User: A phenylalanine sits in a loop of my target, a DUF1292 domain-containing protein from Gemella, near several acidic residues. The binder is a nanobody.

Target: MISEKFKEYIFIDEENDIIKGRMVRYRFPNGYGASVIEGEDSYGLELLVLEFSESDYGDTATEFTDDVMGFIDDEELDEILERISRLGEDGKEDS

Starting nanobody: QVQLQESGGGLVQAGGSLRLSCAASGSTSGISFMGWYRQAPGKEREFVAGINSHGTTYYADSVKGRFTISRDNDTVYLQMNSLKPEDTAVYYCAARALGSSPRSLFTEYWGQGTQVTVSS

A model of the two together, with the target as the first chain:
């Protein structure tokens, strides 16, 4: 669940007693990120896309998903994080 | 752009076996996960079993030890043994492909479903 490629973007890495597992949160410079969990009852890694427009902790990025994506392994995690890190790069979003 | 075709459902006595198949066609190179869900009348759809592109398998607790998922290229199989009346449901194949659109991280595809009926 720790991506070696993107580990520099981790801002939360904690054990969470409510989910009985580990939660790692990533924040990218583009204003998006991911909450990644692996708990006792999860199917592989579970990922929620975050946006940081209203909080530093992150909120669900509902324009891309309104639900948790499960069944993720470490290899797929890198690919998903790459895609999230590139949100907004295909347009001129700075204006 | 991906089509899923299910087969293998039917009527079987309790304690019997069935084998479901789901063949994916179309633009299948991006499929990262395929699996089975089921829905009984009056119940929510629930996960049954899945397999990712690296061969990792996942099972719901209710089917562990009785059901086995496997993959051969773009076709997944669900071997269902020791069937119980509680396994009666419509079984749906689903696939996740990592997205090809700037606005979509992945696309989910669903089959039409195949009925499995387990009589006591």
């Amino acid at each position: 669940m720790i991506s070696e490629k993107f580990k520099e973007y981790i801002f939360i890495d904690e054990e969470n007693d409510i989910i009985k597992g580990r939660m790692v949160r990533y924040r990218f410079p583009n204003g998006y990120g991911a909450s990644v969990i692996e708990g006792e009852d999860s199917y592989g890694l579970e990922l929620l896309v975050l946006e940081f427009s209203e909080s530093d902790y992150g909120d669900t990025a509902t324009e891309f998903t309104d639900d948790v994506m499960g069944f993720i392994d470490d290899e797929e995690l890198d690919e998903i994080l790459e895609r999230i890190s590139r949100l907004g790069e295909d347009g001129k979003e700075d204006s | 752009q991906v089509q899923l075709q299910e087969s293998g459902g039917g009527l079987v006595q309790a304690g019997g076996s069935l084998r479901l198949s789901c063949a994916a066609s179309g633009s299948t190179s991006g499929i990262s996960f395929m699996g089975w869900y089921r829905q009984a009348p009056g119940k929510e759809r629930e996960f049954v079993a899945g397999i990712n592109s690296h061969g990792t398998t996942y099972y719901a607790d209710s089917v562990k030890g009785r059901f086995t998922i496997s993959r051969d290229n773009d076709t997944v199989y669900l071997q269902m043994n020791s069937l119980k009346p509680e396994d009666t449901a419509v079984y749906y194949c689903a696939a996740r492909a990592l997205g090809s659109s700037p606005r979509s991280l992945f696309t989910e595809y669903w089959g039409q479903g195949t009925q499995v009926t387990v009589s006591s």

How do they meet?

Model: All structures and outcomes here are computed rather than measured. With each chain numbered sequentially, that residue is the target's Phe71, touched by binder Phe33, Phe47 and Tyr58. CDR1 and CDR2 hydrogen-bond to target Glu76 and Asp73, while CDR3 lies against target Met69 and the helix bearing Ile80, Arg83 and Ile84. Each candidate changes the parent, the best nanobody so far.

User: Do R96N and L105Q, in CDR3, reduce affinity?

Model: Yes, predicted affinity falls. Arg96 touches target Met69, bonds to the Gly70 and Phe71 backbone and pairs with Glu76; the shorter Asn96 only grazes Gly70. Position 105 leaves target Arg83 and Ile84 for Phe64 and Leu87 as the binder shifts. Either loss could be responsible.

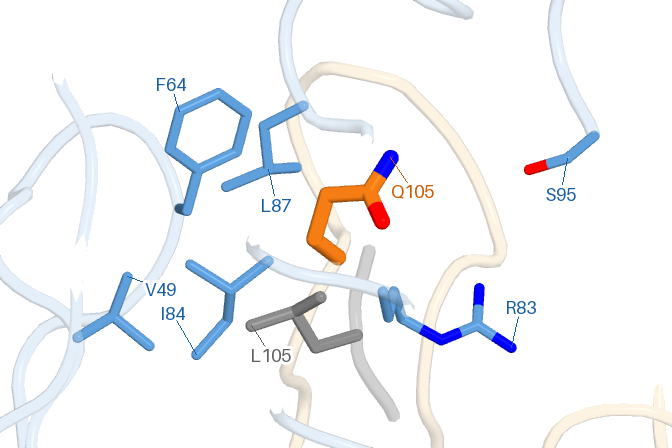
L105Q near target Phe64, Arg83, Ile84 and Leu87, with the old side chain gray, the new one orange and the target blue. These views use one predicted model apiece and draw its polar contacts as dashes; the description keeps to bonds found in a majority of the models.

User: What do S100T and F106Y, in CDR3, do to the strength of the complex?

Model: Nothing notable is predicted, so the parent stays. Tyr106 keeps the ring's contact with target Met69 and adds a hydrogen bond to Thr65. Neither serine nor threonine at 100 makes steady contact.

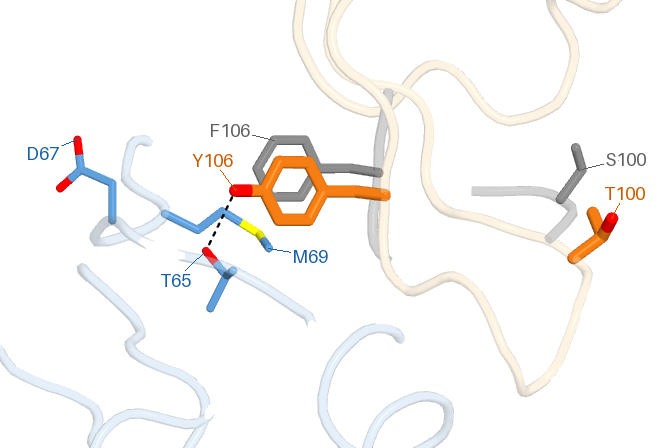
F106Y and S100T, with target Thr65, Asp67 and Met69.

User: How do Y58H in CDR2 and G99P in CDR3 alter recognition?

Model: Predicted recognition worsens, and no reliable pose emerges. Histidine shrinks the ring lying against target Tyr43 and Phe71, while proline may strain the backbone where Gly99 bonds to target Arg83.

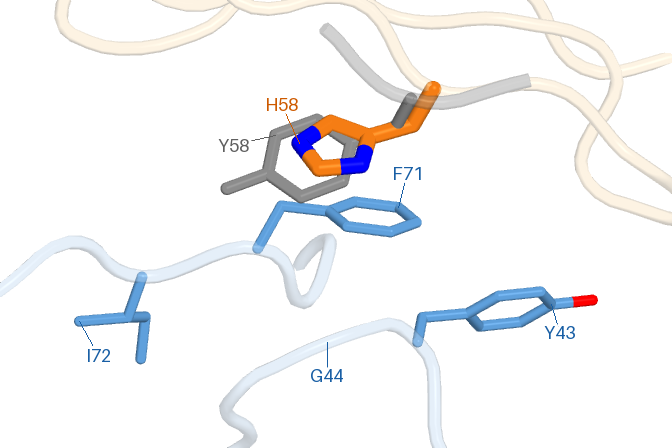
Y58H beside target Tyr43 and Phe71.

User: Classify the effect of S32Q in CDR1 with G99H, S100T and F106Y.

Model: Predicted binding increases greatly, making this the parent. Ser32 bonds only to target Glu76; the longer Gln32 also reaches the Phe71 backbone. Binder Asn52 and Ser53 gain bonds to Glu76, while Arg96 loses its salt bridge there. His99 retains the backbone bond to target Arg83, Thr100 brushes that residue, and Tyr106 bonds to target Thr65. Since S100T with F106Y is neutral, the gain probably needs S32Q, G99H or both.

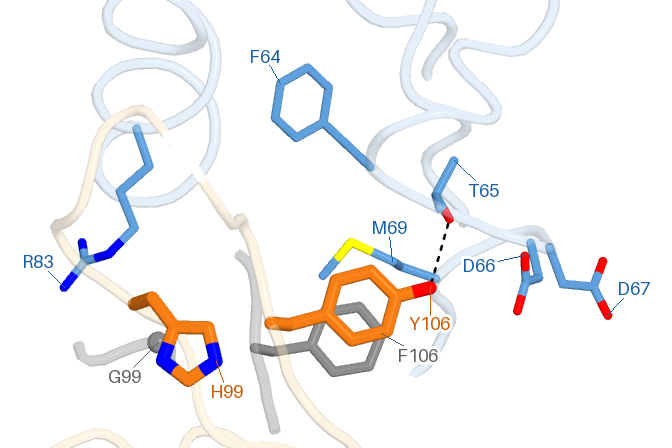
F106Y and G99H, with target Thr65, Met69 and Arg83.

User: Does a candidate with S53Y and Y58Q, in CDR2, gain or lose affinity?

Model: It loses much predicted affinity and has no dependable pose. Tyrosine may be too bulky where Ser53 bonds to target Glu76, and Gln58 offers no ring to target Tyr43 and Phe71.

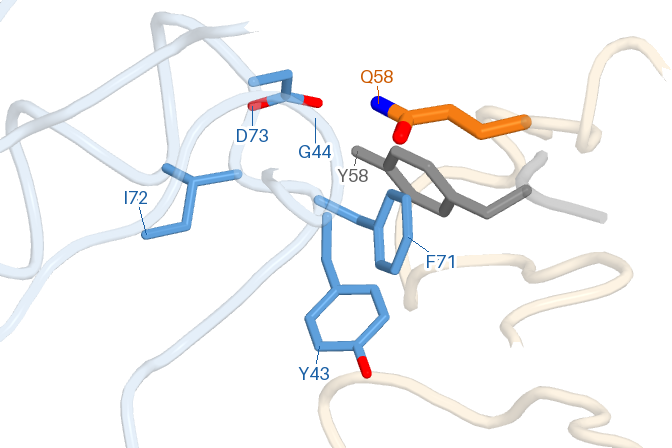
Y58Q beside target Tyr43 and Phe71.

User: Do T56S in CDR2 and L98I in CDR3 reduce affinity?

Model: Yes, sharply in the prediction. Ser56 drops threonine's hydrogen bond to target Asp73. Ile98, branching nearer the backbone, touches target Met69 instead of Ile80 and Arg83. Binder Gln32 and Ser53 also release Glu76, so these conservative changes appear to disturb distant contacts.

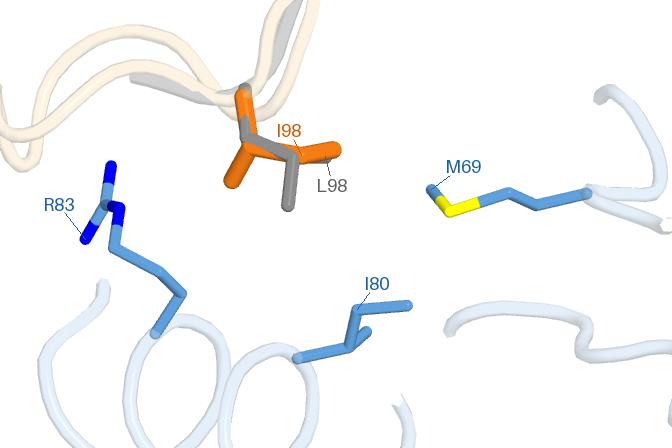
L98I among target Met69, Ile80 and Arg83.

User: What do Y58K and the CDR3 change P102L do to the complex?

Model: They are predicted to weaken it greatly, leaving the pose uncertain. Lysine removes the ring facing target Tyr43 and Phe71. Pro102 rests on target Leu87 and bonds backbone to backbone with Gly88, an arrangement leucine may loosen.

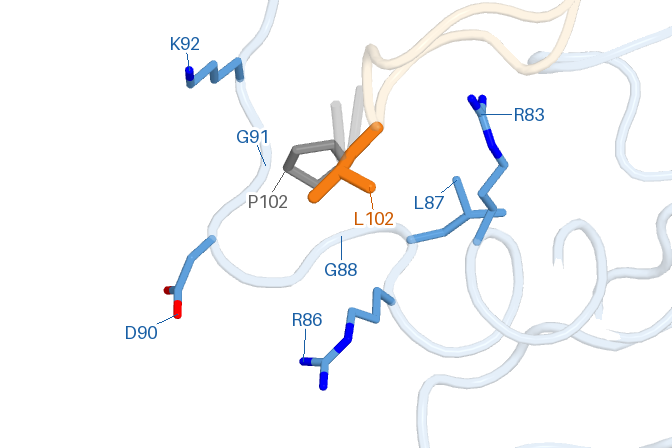
P102L near target Arg86, Leu87 and Gly88.

User: How do Y59H in CDR2 and L105K alter recognition?

Model: Modelled recognition becomes far worse. Position 59 skims target Tyr43 either way, but Lys105 abandons target Arg83 and Ile84 and only grazes Glu63. The binder shifts, losing bonds to target Arg83, Gly88 and Thr65. A positive charge probably suits leucine's place beside Arg83 poorly.

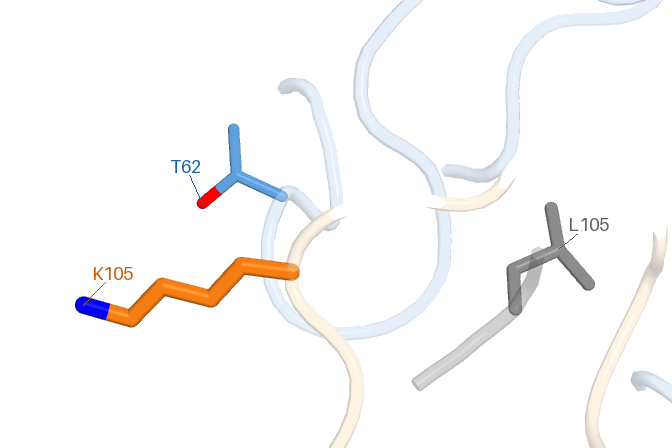
L105K near target Thr62, with the old binder laid onto the new pose.

User: Classify the effect of Q32S with E108T in CDR3.

Model: Predicted binding decreases. Ser32 still bonds to target Glu76 but misses the Phe71 backbone. Binder Asn52 and Ser53 lose Glu76, although Arg96 regains it. Position 108 makes no steady contact either way, suggesting that Gln32 helps organise the bonds around Glu76.

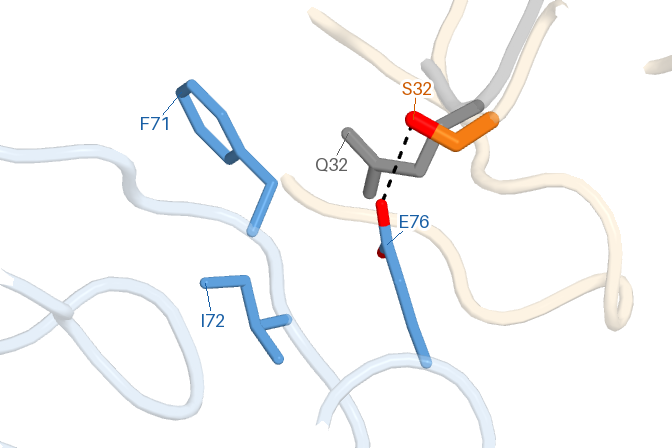
Q32S beside target Phe71 and Glu76.

User: Does the Y59F and Y106F candidate gain or lose affinity?

Model: It loses heavily in the prediction. Both changes remove a hydroxyl. Position 59 still skims target Tyr43, while Phe106 keeps target Met69 but loses Thr65. That bond may matter in this parent, though adding it to the starting design, alongside S100T, makes little difference.

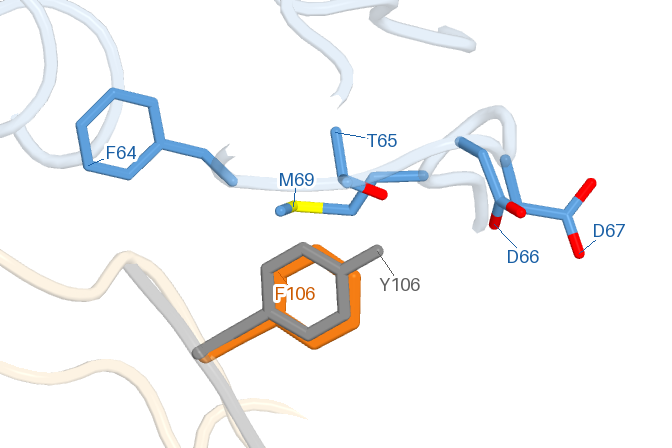
Y106F beside target Thr65 and Met69.

User: Do F33N in CDR1, T56S, Y58K and P102L reduce affinity?

Model: Yes, predicted affinity drops steeply, with no trustworthy pose. Two rings touching target Phe71 disappear, along with the threonine that bonds to Asp73 and the proline beside Leu87. Y58K with P102L already fares badly, so this says little about F33N.

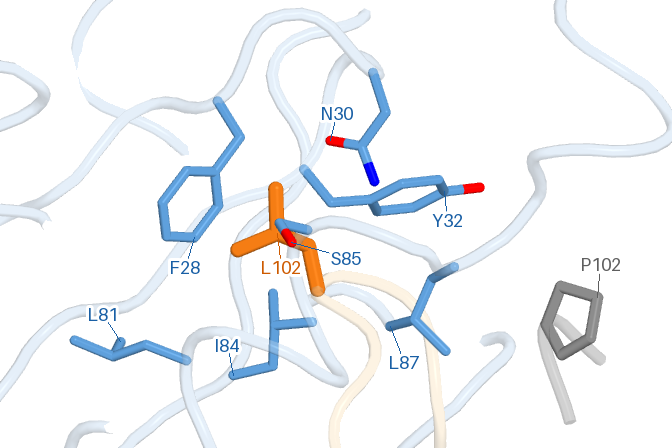
P102L with target Ile84, Ser85 and Leu87, the candidate laid onto the parent's pose.

User: What do Y59R and T100D do to the complex?

Model: They strengthen it in the prediction, and both carry forward. Thr100 only brushes target Arg83, whereas Asp100 forms salt bridges with Arg83 and Arg86. Arg59, like tyrosine, just skims target Tyr43. Charge pairing is the likeliest explanation, though neither change is isolated.

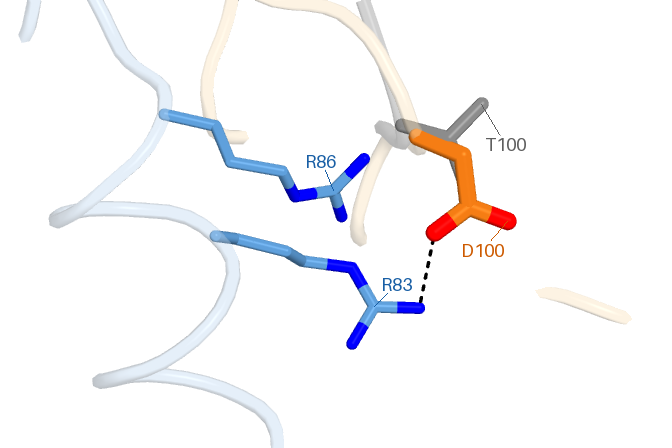
T100D facing target Arg83 and Arg86.

User: How do R103L and L105Q, in CDR3, alter recognition?

Model: Predicted recognition worsens greatly. Leu103 settles against target Phe64 and Leu87, where arginine makes only glancing contact with Phe64 and Asp90. But Gln105 leaves target Arg83 and Ile84, and binder Arg96, Leu98 and Pro102 each lose a contact. Polar replacements at 105 repeatedly accompany a disturbed interface.

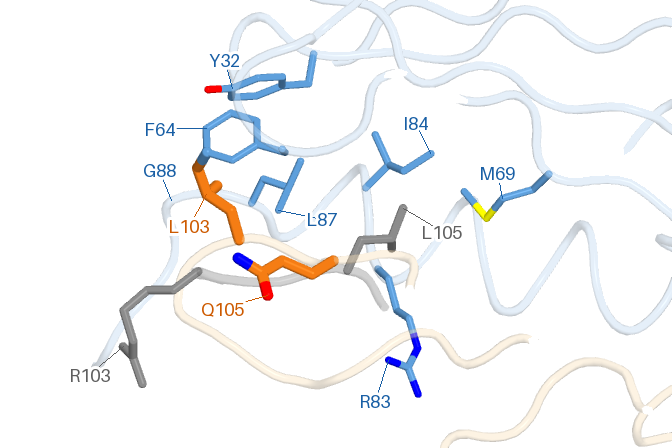
L105Q and R103L among target Phe64, Arg83, Ile84 and Leu87.

User: Classify the effect of Y58G, R59D, R96G and R103M.

Model: Predicted binding decreases greatly, and the pose is unresolved. The glycines strip away side chains touching target Tyr43, Phe71 and Met69. The other changes remove lightly engaged arginines, and losing positive charge may also hurt against this acidic target.

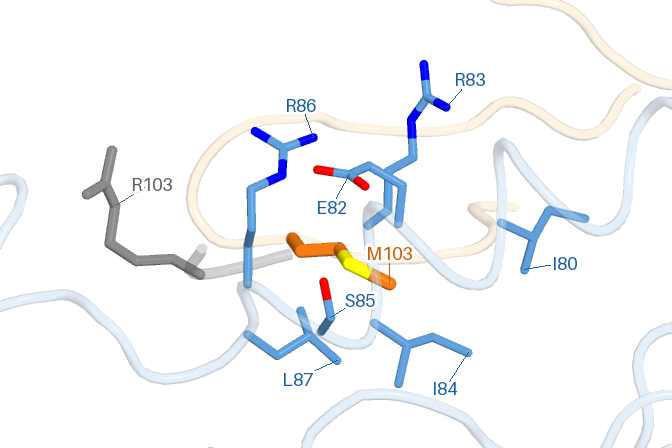
R103M with target Arg83, Ile84 and Leu87, the candidate laid onto the parent's pose.

User: Does Q32R with S104V in CDR3 gain or lose affinity?

Model: A large loss is predicted. Arg32 pairs with target Glu79 but gives up glutamine's bonds to Phe71 and Glu76, and binder Asn52 and Ser53 lose Glu76 too. Val104 loses serine's faint contact with target Phe64 and Leu87. A new salt bridge seemingly cannot replace that network.

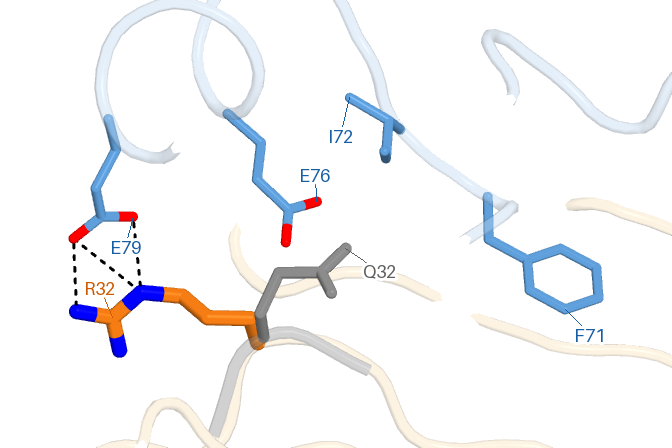
Q32R near target Phe71, Glu76 and Glu79.

User: Do T56M and Y58W reduce affinity?

Model: No, they raise predicted affinity, giving a new parent. Trp58 keeps tyrosine's contacts with target Tyr43 and Phe71 and adds Gly44. Thr56 only grazes target Asp73 by this stage, as does Met56, so the broader ring is the more plausible contributor.

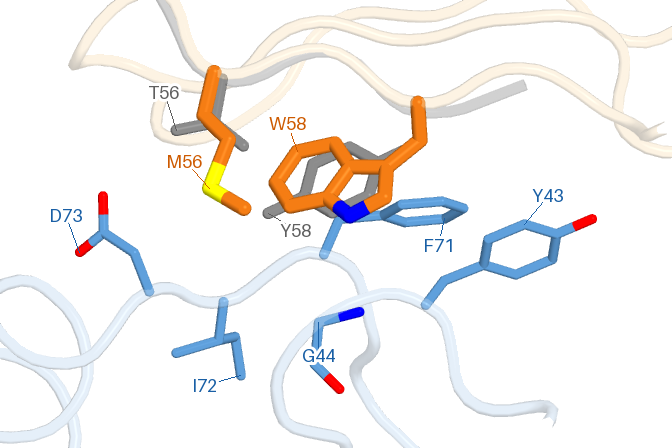
Y58W and T56M, with target Tyr43, Gly44, Phe71 and Asp73.

User: What do R59Y and P102R do to the complex?

Model: They are predicted to weaken it. Arg102 keeps the backbone bond to target Gly88 and trades Glu89 for Arg86, Lys92 and Glu93. Position 59 still skims target Tyr43, and binder Ser53 loses its backbone bond to Glu76. The contacts offer no clear explanation; proline's rigidity or Arg59's charge may matter.

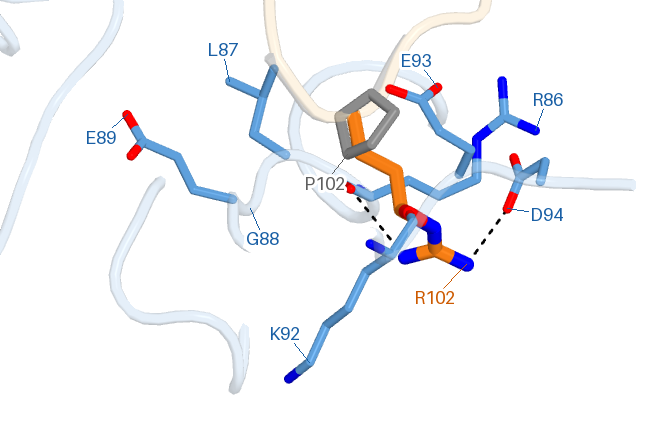
P102R near target Arg86, Gly88, Lys92 and Glu93.

User: How do R103M and Y106R alter recognition?

Model: Computed recognition is far worse. Arg106 keeps target Met69 but loses Thr65, and position 103 remains marginal near target Phe64. Binder Gln32 also loses Phe71 and Glu76, turning to Glu79. Tyrosine may help seat the whole binder.

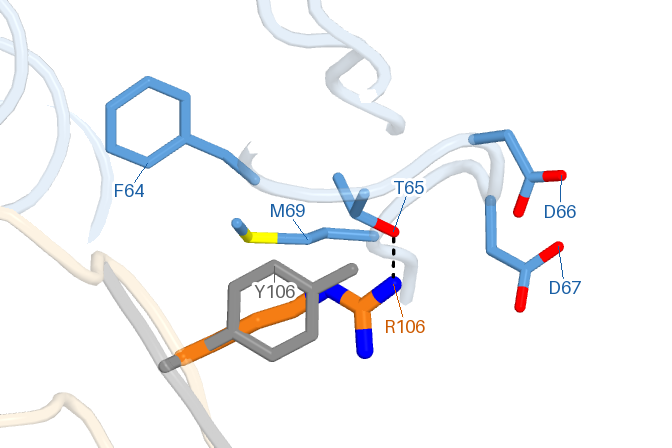
Y106R beside target Thr65 and Met69.

User: Classify the effect of N52M in CDR2 with S101T, P102V and Y106W in CDR3.

Model: Predicted binding decreases greatly, with no credible pose. Methionine cannot reproduce Asn52's bonds to target Asp73 and Glu76, and tryptophan lacks tyrosine's hydroxyl for Thr65. Valine replaces the proline beside target Gly88, while Ser101 only brushes target Leu87. Their separate effects are unknown.

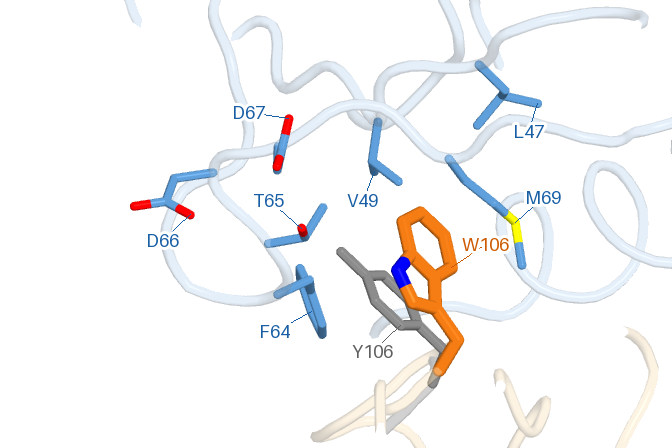
Y106W near target Phe64, Thr65 and Met69.

User: Which design is best overall?

Model: The one carrying S32Q, T56M, Y58W, Y59R, G99H, S100D and F106Y relative to the start. It is predicted to bind far better, with a confidently modelled interface.

Final nanobody: QVQLQESGGGLVQAGGSLRLSCAASGSTSGIQFMGWYRQAPGKEREFVAGINSHGMTWRADSVKGRFTISRDNDTVYLQMNSLKPEDTAVYYCAARALHDSPRSLYTEYWGQGTQVTVSS

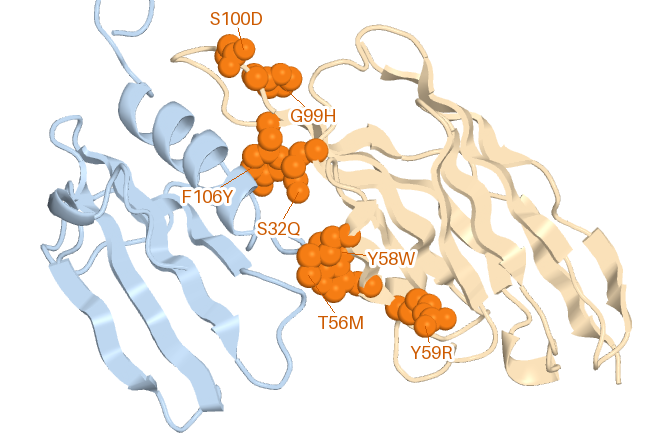
The final complex, with the target pale blue, the binder pale orange and side chains differing from the start as orange spheres.

User: What does this target want from a binder?

Model: The predictions favor aromatic rings around target Tyr43 and Phe71, from binder Phe33, Phe47 and a large ring at 58. At target Asp73 and Glu76 they favor hydrogen-bonding side chains: Gln32, Asn52, Ser53 and His54.

In CDR3 they favor Arg96 and Tyr106 against target Met69, with the tyrosine reaching Thr65. Along the target helix they favor leucines at 98 and 105, aspartate at 100 facing Arg83, and proline at 102 beside Gly88.

Because changes come in groups, these preferences are inferences. The predictions favor avoiding small or non-aromatic residues at 58, polar residues at 105, and extra contacts that come at the cost of the network around target Glu76.